Biochemist: The target is a TIGR02444 family protein from Alphaproteobacteria, or possibly one domain of it.

Target sequence: MEEEFWEYSKKIYAQSYTSFLWLQDRRSLDVNLLLFCYWLGKKGRRLSIEEVNRCCENVKSLRQQFIVPLRSSRRFLKDIDLPTDYEKLKKAILDVELEGERIEQRILVASLPDILVEGKVAEGEYILIMHYNILKYLEHEKISFDKAIKSTFNEIALSLFPNLSQKVFNQSFL

Starting minibinder, 63 residues: MTEEDKKFYEHAKRYIRFFKKQKKKGDFPSAFAYAVYLDLKKAVKKMKDDGYKFDGMEELLSD

What is the site like?

Structural biologist: It is helical, with aromatic and aliphatic target residues such as W6, Y13, Y17 and L94 among charged ones such as K10, R75 and E97. The binder meets it with two helices and the loop between them. All structures and binding effects here come from computation, not experiment.

Biochemist: In the binder's first helix, H11 grazes target A14 and Q15, while loop residue D27 forms salt bridges with target R75 and K78. Does H11Y/D27I improve binding, or is it a liability?

Structural biologist: It's a predicted liability, so the start remains the parent. Y11 hydrogen-bonds to the backbone of target A14, but I27 finds no lasting partner. Losing the salt bridges may outweigh the new bond.

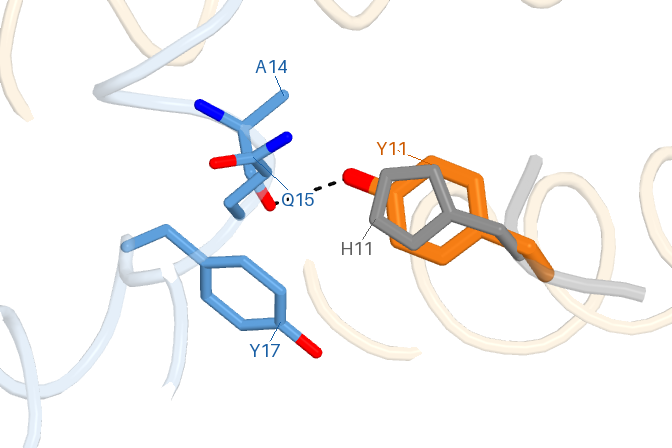
H11Y near target A14, Q15 and Y17, with the old side chain gray, the new one orange and target residues blue. Here and below, any dashes link polar atoms that lie close in one sampled model; the description keeps to bonds found in a majority of the models.

Biochemist: A31, in the second helix, rests against target E97 and L98, its backbone bonded to E97. Does the binder bind better with A31W?

Structural biologist: No, it's predicted to be far worse. No reliable bound arrangement emerges, so I can only infer that tryptophan is too bulky here.

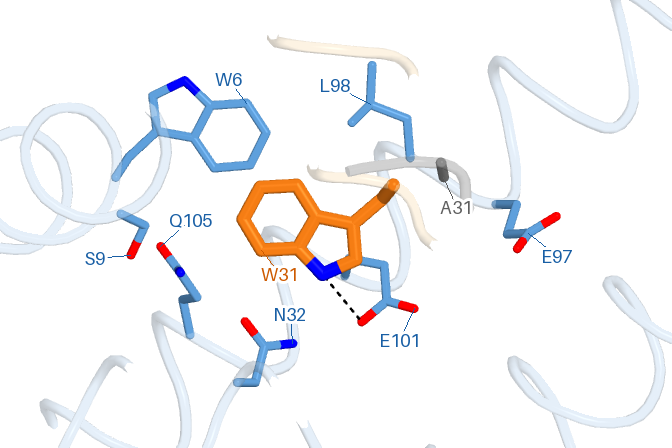
A31W amid target W6, E97, L98 and E101.

Biochemist: K25, in the first helix, only brushes target K78. Does K25R do anything to binding at all?

Structural biologist: Not really; it's modelled as neutral, and the parent stays. Arginine makes no steady contact, so this probably just trades one peripheral positive charge for another.

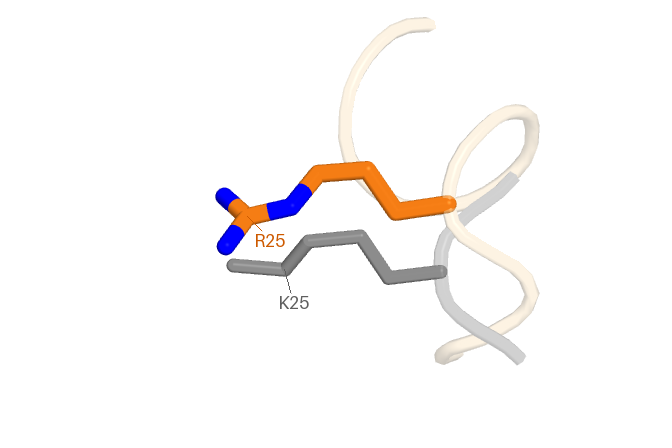
K25R, with no target residue near enough to show.

Biochemist: Loop residue F28 lies against target R74 and L94, with a backbone hydrogen bond to R74. Assess whether F28L damages binding.

Structural biologist: It doesn't; predicted binding improves greatly, and this mutant becomes the parent. L28 keeps only the backbone bond, and binder Y15 gains contact with target Y13. A smaller side chain may let the binder settle better, though the contacts hardly explain so large a gain.

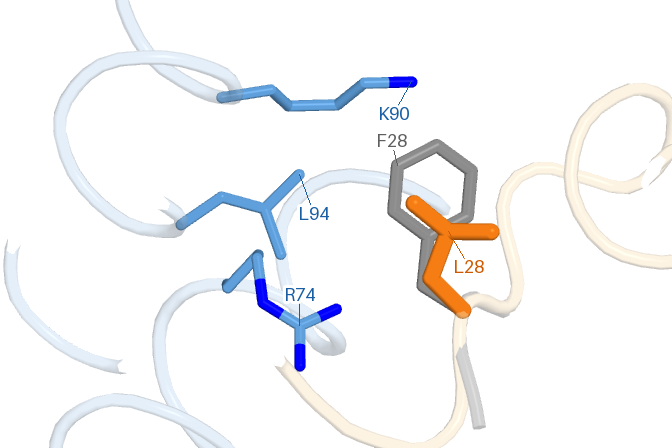
F28L beside target R74, K90 and L94.

Biochemist: F19, in the first helix, has no stable target contact. Is F19M an improvement or a liability?

Structural biologist: A predicted improvement, and it is carried forward. M19 makes no steady contact either, but the backbones of binder A31 and F32 now bond to target E101, suggesting an indirect effect.

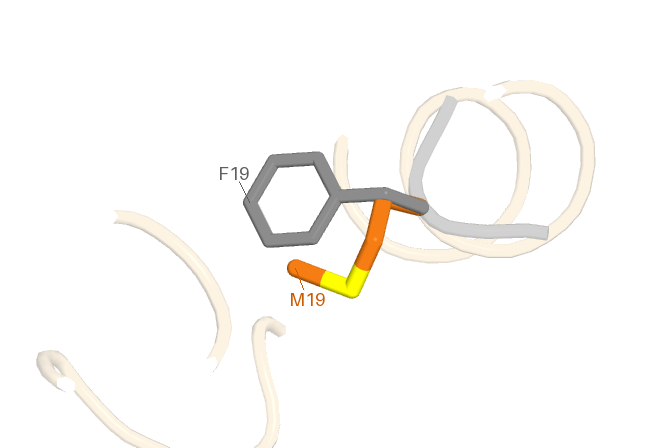
F19M, with no target residue within drawing range.

Biochemist: F18 in the first helix touches target Y17 and L21; Y34 in the second touches target L94. Is binding better with F18Q/Y34R?

Structural biologist: No, it's computed to be much worse. R34 pairs with target D95 but sits near the like-charged K91, while Q18 loses target L21. Either repulsion or lost nonpolar contact could be responsible.

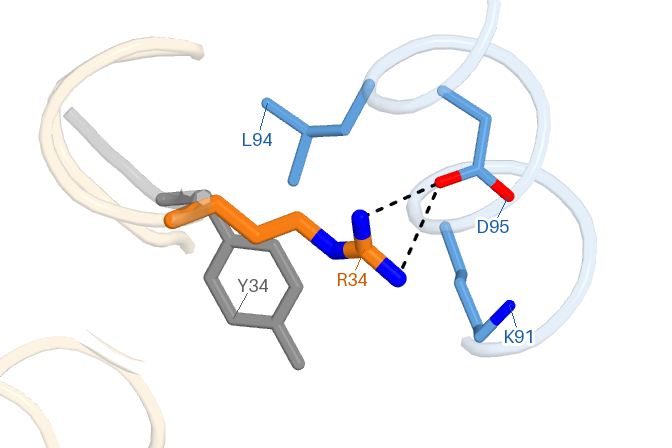
Y34R near target K91, L94 and D95.

Biochemist: Loop residue S30 leans on target R71. Does S30L affect binding at all?

Structural biologist: Yes, it sharply weakens predicted binding. Leucine adds contacts with target Y13 and V31, but binder A31 loses its bond to target E101. The extra bulk may displace the start of the second helix.

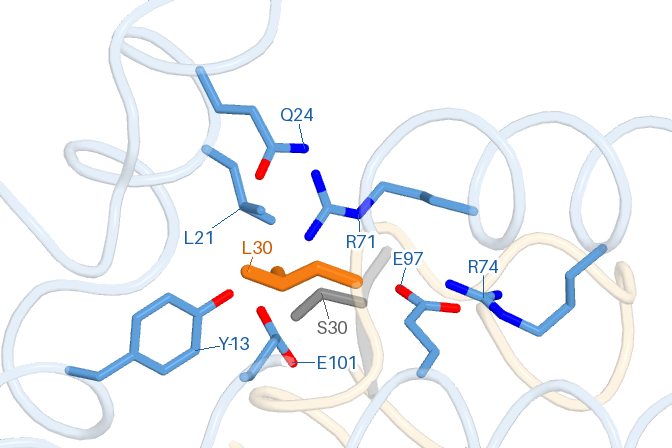
S30L among target Y13, Q24, R71 and E101.

Biochemist: Y15, in the first helix, covers target Y13, A14 and Y17. Assess whether Y15R damages binding.

Structural biologist: It does; modelled binding suffers badly. Of those three, arginine retains only Y17, probably because a flexible, charged side chain covers this patch less well than a ring.

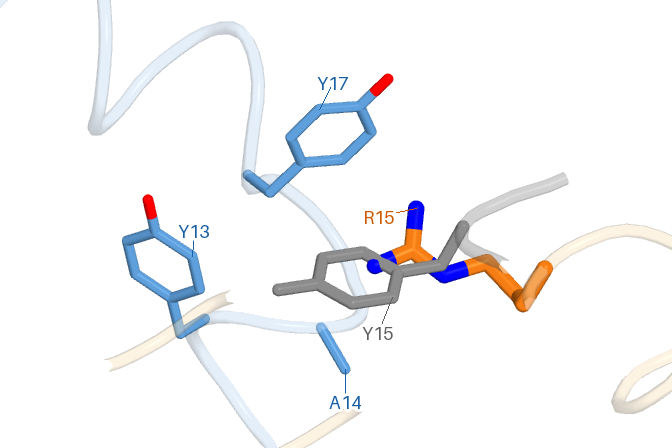
Y15R facing target Y13, A14 and Y17.

Biochemist: A33, in the second helix, sits against target Y13. Does A33G help, or is it a liability?

Structural biologist: A liability, by prediction. Glycine scarcely reaches that ring. Removing the methyl group likely costs both packing and helix stability.

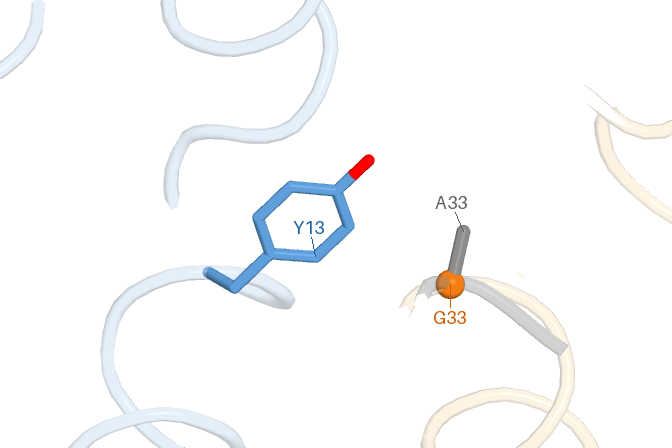
A33G next to target Y13.

Biochemist: Back to F18, which lies on target Y17 and L21. Does the binder do better with F18N?

Structural biologist: No, far worse in the prediction. N18 hydrogen-bonds to target Y17, but the ring's packing is gone, and binder Y15 loses target Y13 and A14. A polar bond seems a poor substitute for broad nonpolar contact.

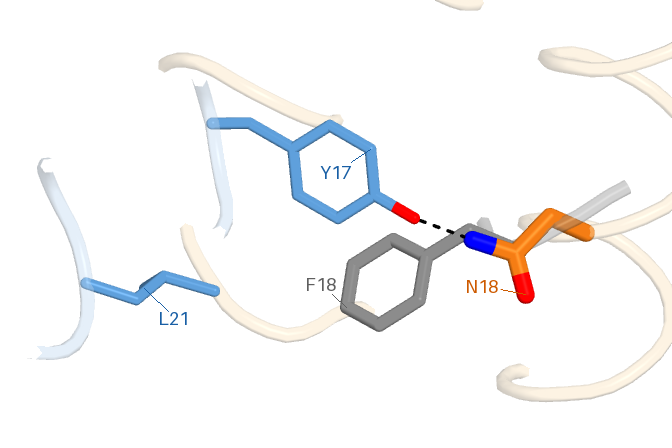
F18N beside target Y17 and L21.

Biochemist: H11 has no steady partner in this parent. F32, in the second helix, contacts target W6, S9, K10, Y13 and L35. Does H11M/F32L do anything to binding?

Structural biologist: Yes, it strengthens predicted binding, and both changes join the parent. M11 reaches target A14, while L32 keeps target W6, Y13 and the backbone bond to E101. Binder A35 and V36 regain target W6 and Y13, respectively. The helix may seat better, but neither change can be credited alone.

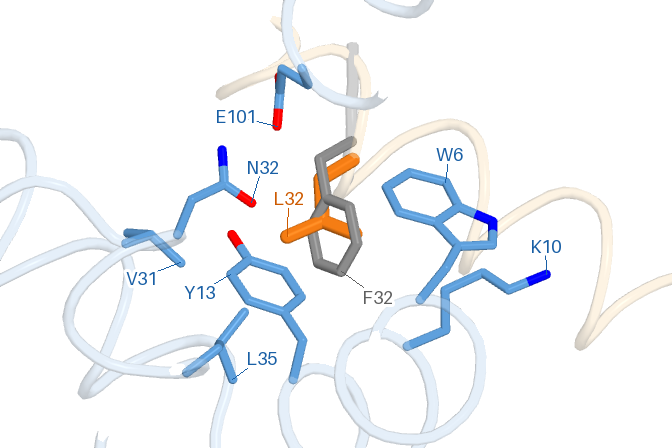
F32L among target W6, Y13, L35 and E101.

Biochemist: R14, in the first helix, skims target Y17. A31 touches target E97 and L98, with backbone bonds to E97 and E101. Assess whether R14P/A31I is damaging.

Structural biologist: It is; computed binding falls steeply. I31 touches all three target residues but loses both bonds. Its branched side chain may crowd the site, and proline may distort the first helix.

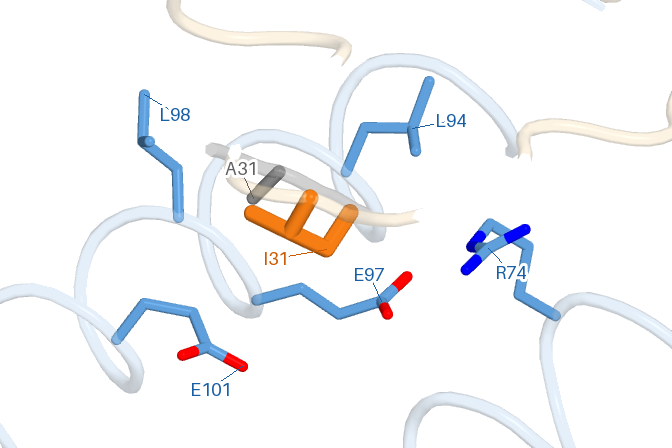
A31I near target E97, L98 and E101.

Biochemist: Loop residue P29 rests on target L21, its backbone bonded to Q24 and R71, and L32 meets target W6 and Y13. Is binding better with P29S/L32V?

Structural biologist: No, it's expected to be far worse. S29 keeps only the bond to target Q24, and V32 loses the backbone bond to target E101. The loop may need proline's rigidity, and valine generally suits helices less well than leucine.

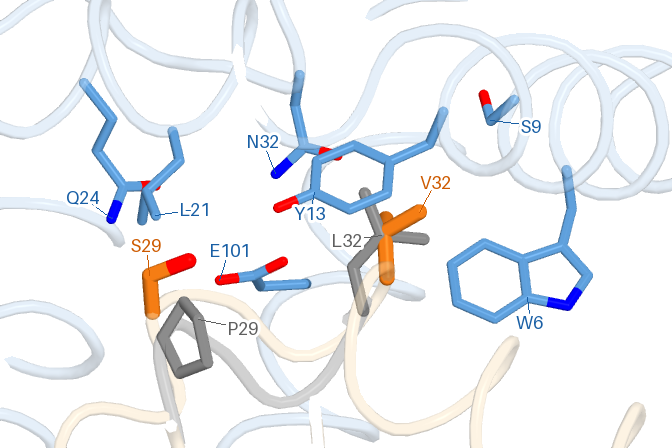
P29S/L32V with target W6, Y13, L21 and Q24.

Biochemist: With A31 tucked against target E97 and L98, does A31H make any difference?

Structural biologist: Yes, it greatly weakens modelled binding. Histidine hydrogen-bonds to target E97 and E101, but the binder's loop loses contacts with target R74 and K78. Size again looks like the problem, even with polar partners available.

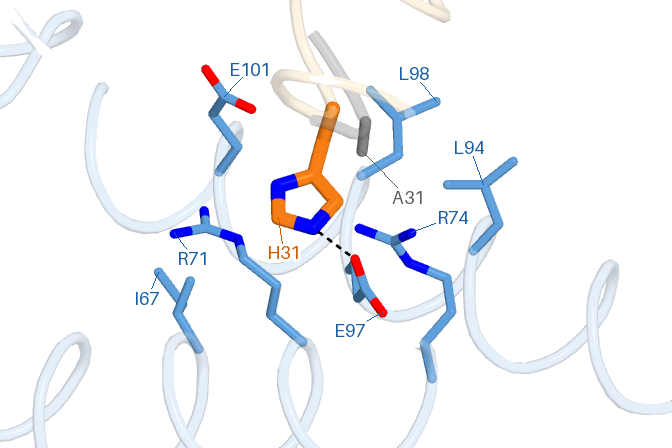
A31H amid target R74, E97, L98 and E101.

Biochemist: Y15 spans target Y13, A14 and Y17, while D27 pairs with target R75 and touches K78. Assess whether Y15F/D27L harms binding.

Structural biologist: It does; predicted binding suffers. F15 keeps the same partners, whereas L27 trades the salt bridge for a backbone bond, and both bonds to target E101 vanish. The lost charge is a plausible cause, though the missing hydroxyl could matter too.

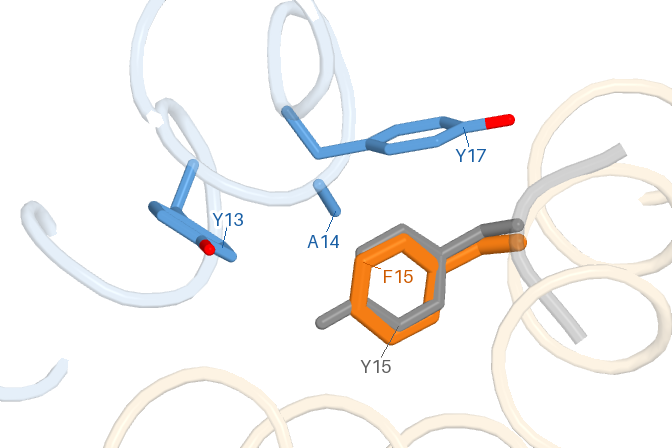
Y15F against target Y13, A14 and Y17.

Biochemist: L28 bonds through its backbone to target R74, and S30 now only brushes target residues such as Q24 and R71. Is L28K/S30A a gain or a liability?

Structural biologist: A computed liability. Both new residues make backbone bonds to target Q24, while binder D27 switches from target R75 to R74. The loop seems to shift, perhaps because lysine is ill suited to these arginines.

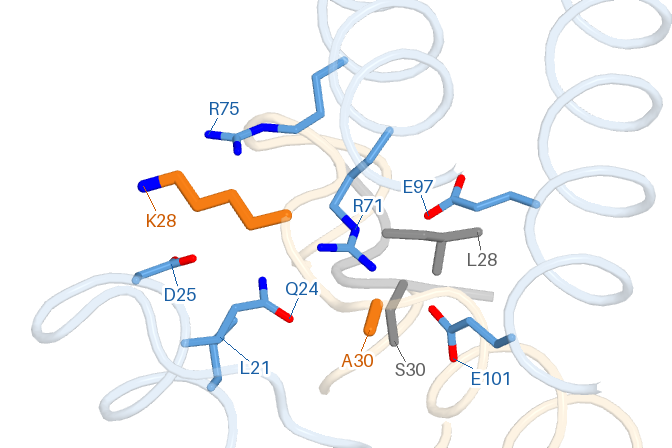
L28K/S30A near target Q24, R71 and R75.

Biochemist: Y15 and F18 together cover target Y13, A14, Y17 and L21. Does the binder bind better with Y15W/F18I?

Structural biologist: No, the prediction is much worse. W15 loses target Y13, and I18 has no lasting contact. Shape apparently matters here as well as hydrophobicity.

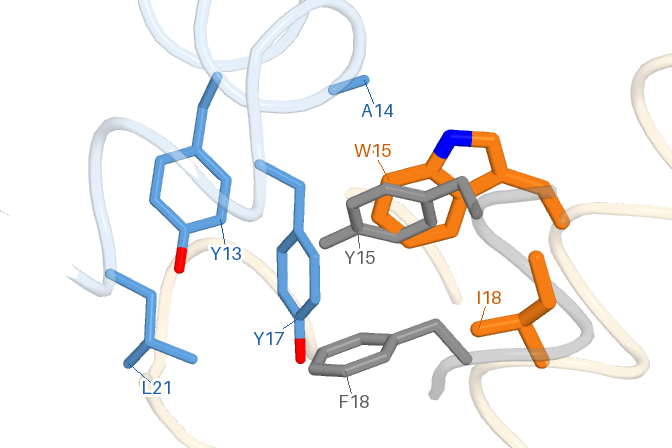
Y15W/F18I facing target Y13, A14, Y17 and L21.

Biochemist: D27 pairs with target R75. D39, in the second helix, pairs with target K10 but lies near the like-charged E7. Does D27E/D39Q alter binding at all?

Structural biologist: Yes, it's predicted to weaken it. E27 pairs with target K78 instead, and Q39 makes a hydrogen bond to target K10 in place of the salt bridge. Relieving the repulsion seems not to repay disturbing the original pairs.

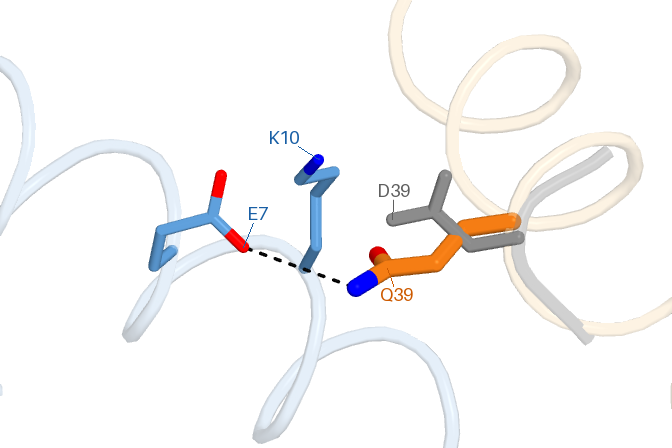
D39Q beside target E7 and K10.

Biochemist: A31 has its methyl against target E97 and L98 and its backbone bonded to E97 and E101. Assess whether A31L damages binding.

Structural biologist: It does, severely, in the model. Leucine reaches target L94 but loses both backbone bonds. As with tryptophan, isoleucine and histidine, there appears to be too little room.

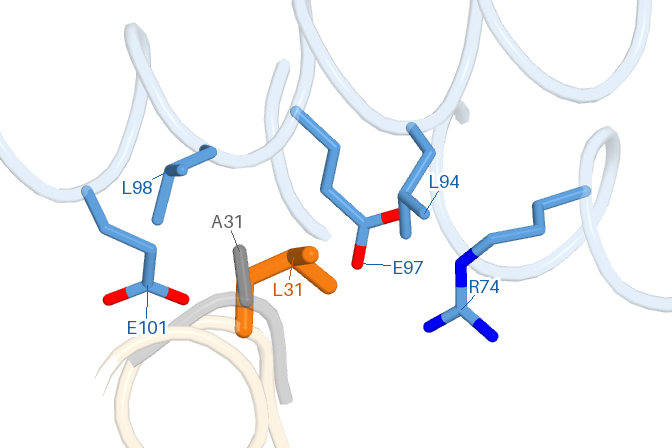
A31L among target L94, E97, L98 and E101.

Biochemist: Which design comes out best overall?

Structural biologist: The one carrying H11M/F19M/F28L/F32L. It is predicted to bind far better than the start, with a confidently modelled interface.

Its sequence: MTEEDKKFYEMAKRYIRFMKKQKKKGDLPSALAYAVYLDLKKAVKKMKDDGYKFDGMEELLSD

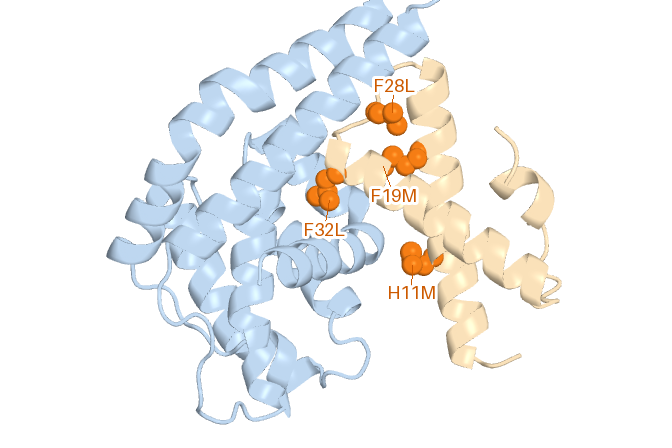
The final complex, with the target pale blue, the binder pale orange and the H11M/F19M/F28L/F32L side chains as orange spheres.

Biochemist: So what does this target want from a binder?

Structural biologist: On the first helix, the predictions favor the rings of Y15 and F18 over target Y13, A14, Y17 and L21, with methionine at 19. In the loop, they favor aspartate at 27 facing target R75, leucine at 28, proline at 29 and a small serine at 30. On the second helix, they favor alanine at 31 and 33, leucine at 32 against target W6 and Y13, and aspartate at 39 by target K10. Leucine 32 is supported only together with methionine 11, and the preferences at 27, 29 and 39 also rest on paired changes.

They disfavor bulk at binder positions 30 and 31, close to where the backbone meets target E97 and E101, as well as glycine at 33 and polar, nonaromatic replacements at 15 or 18.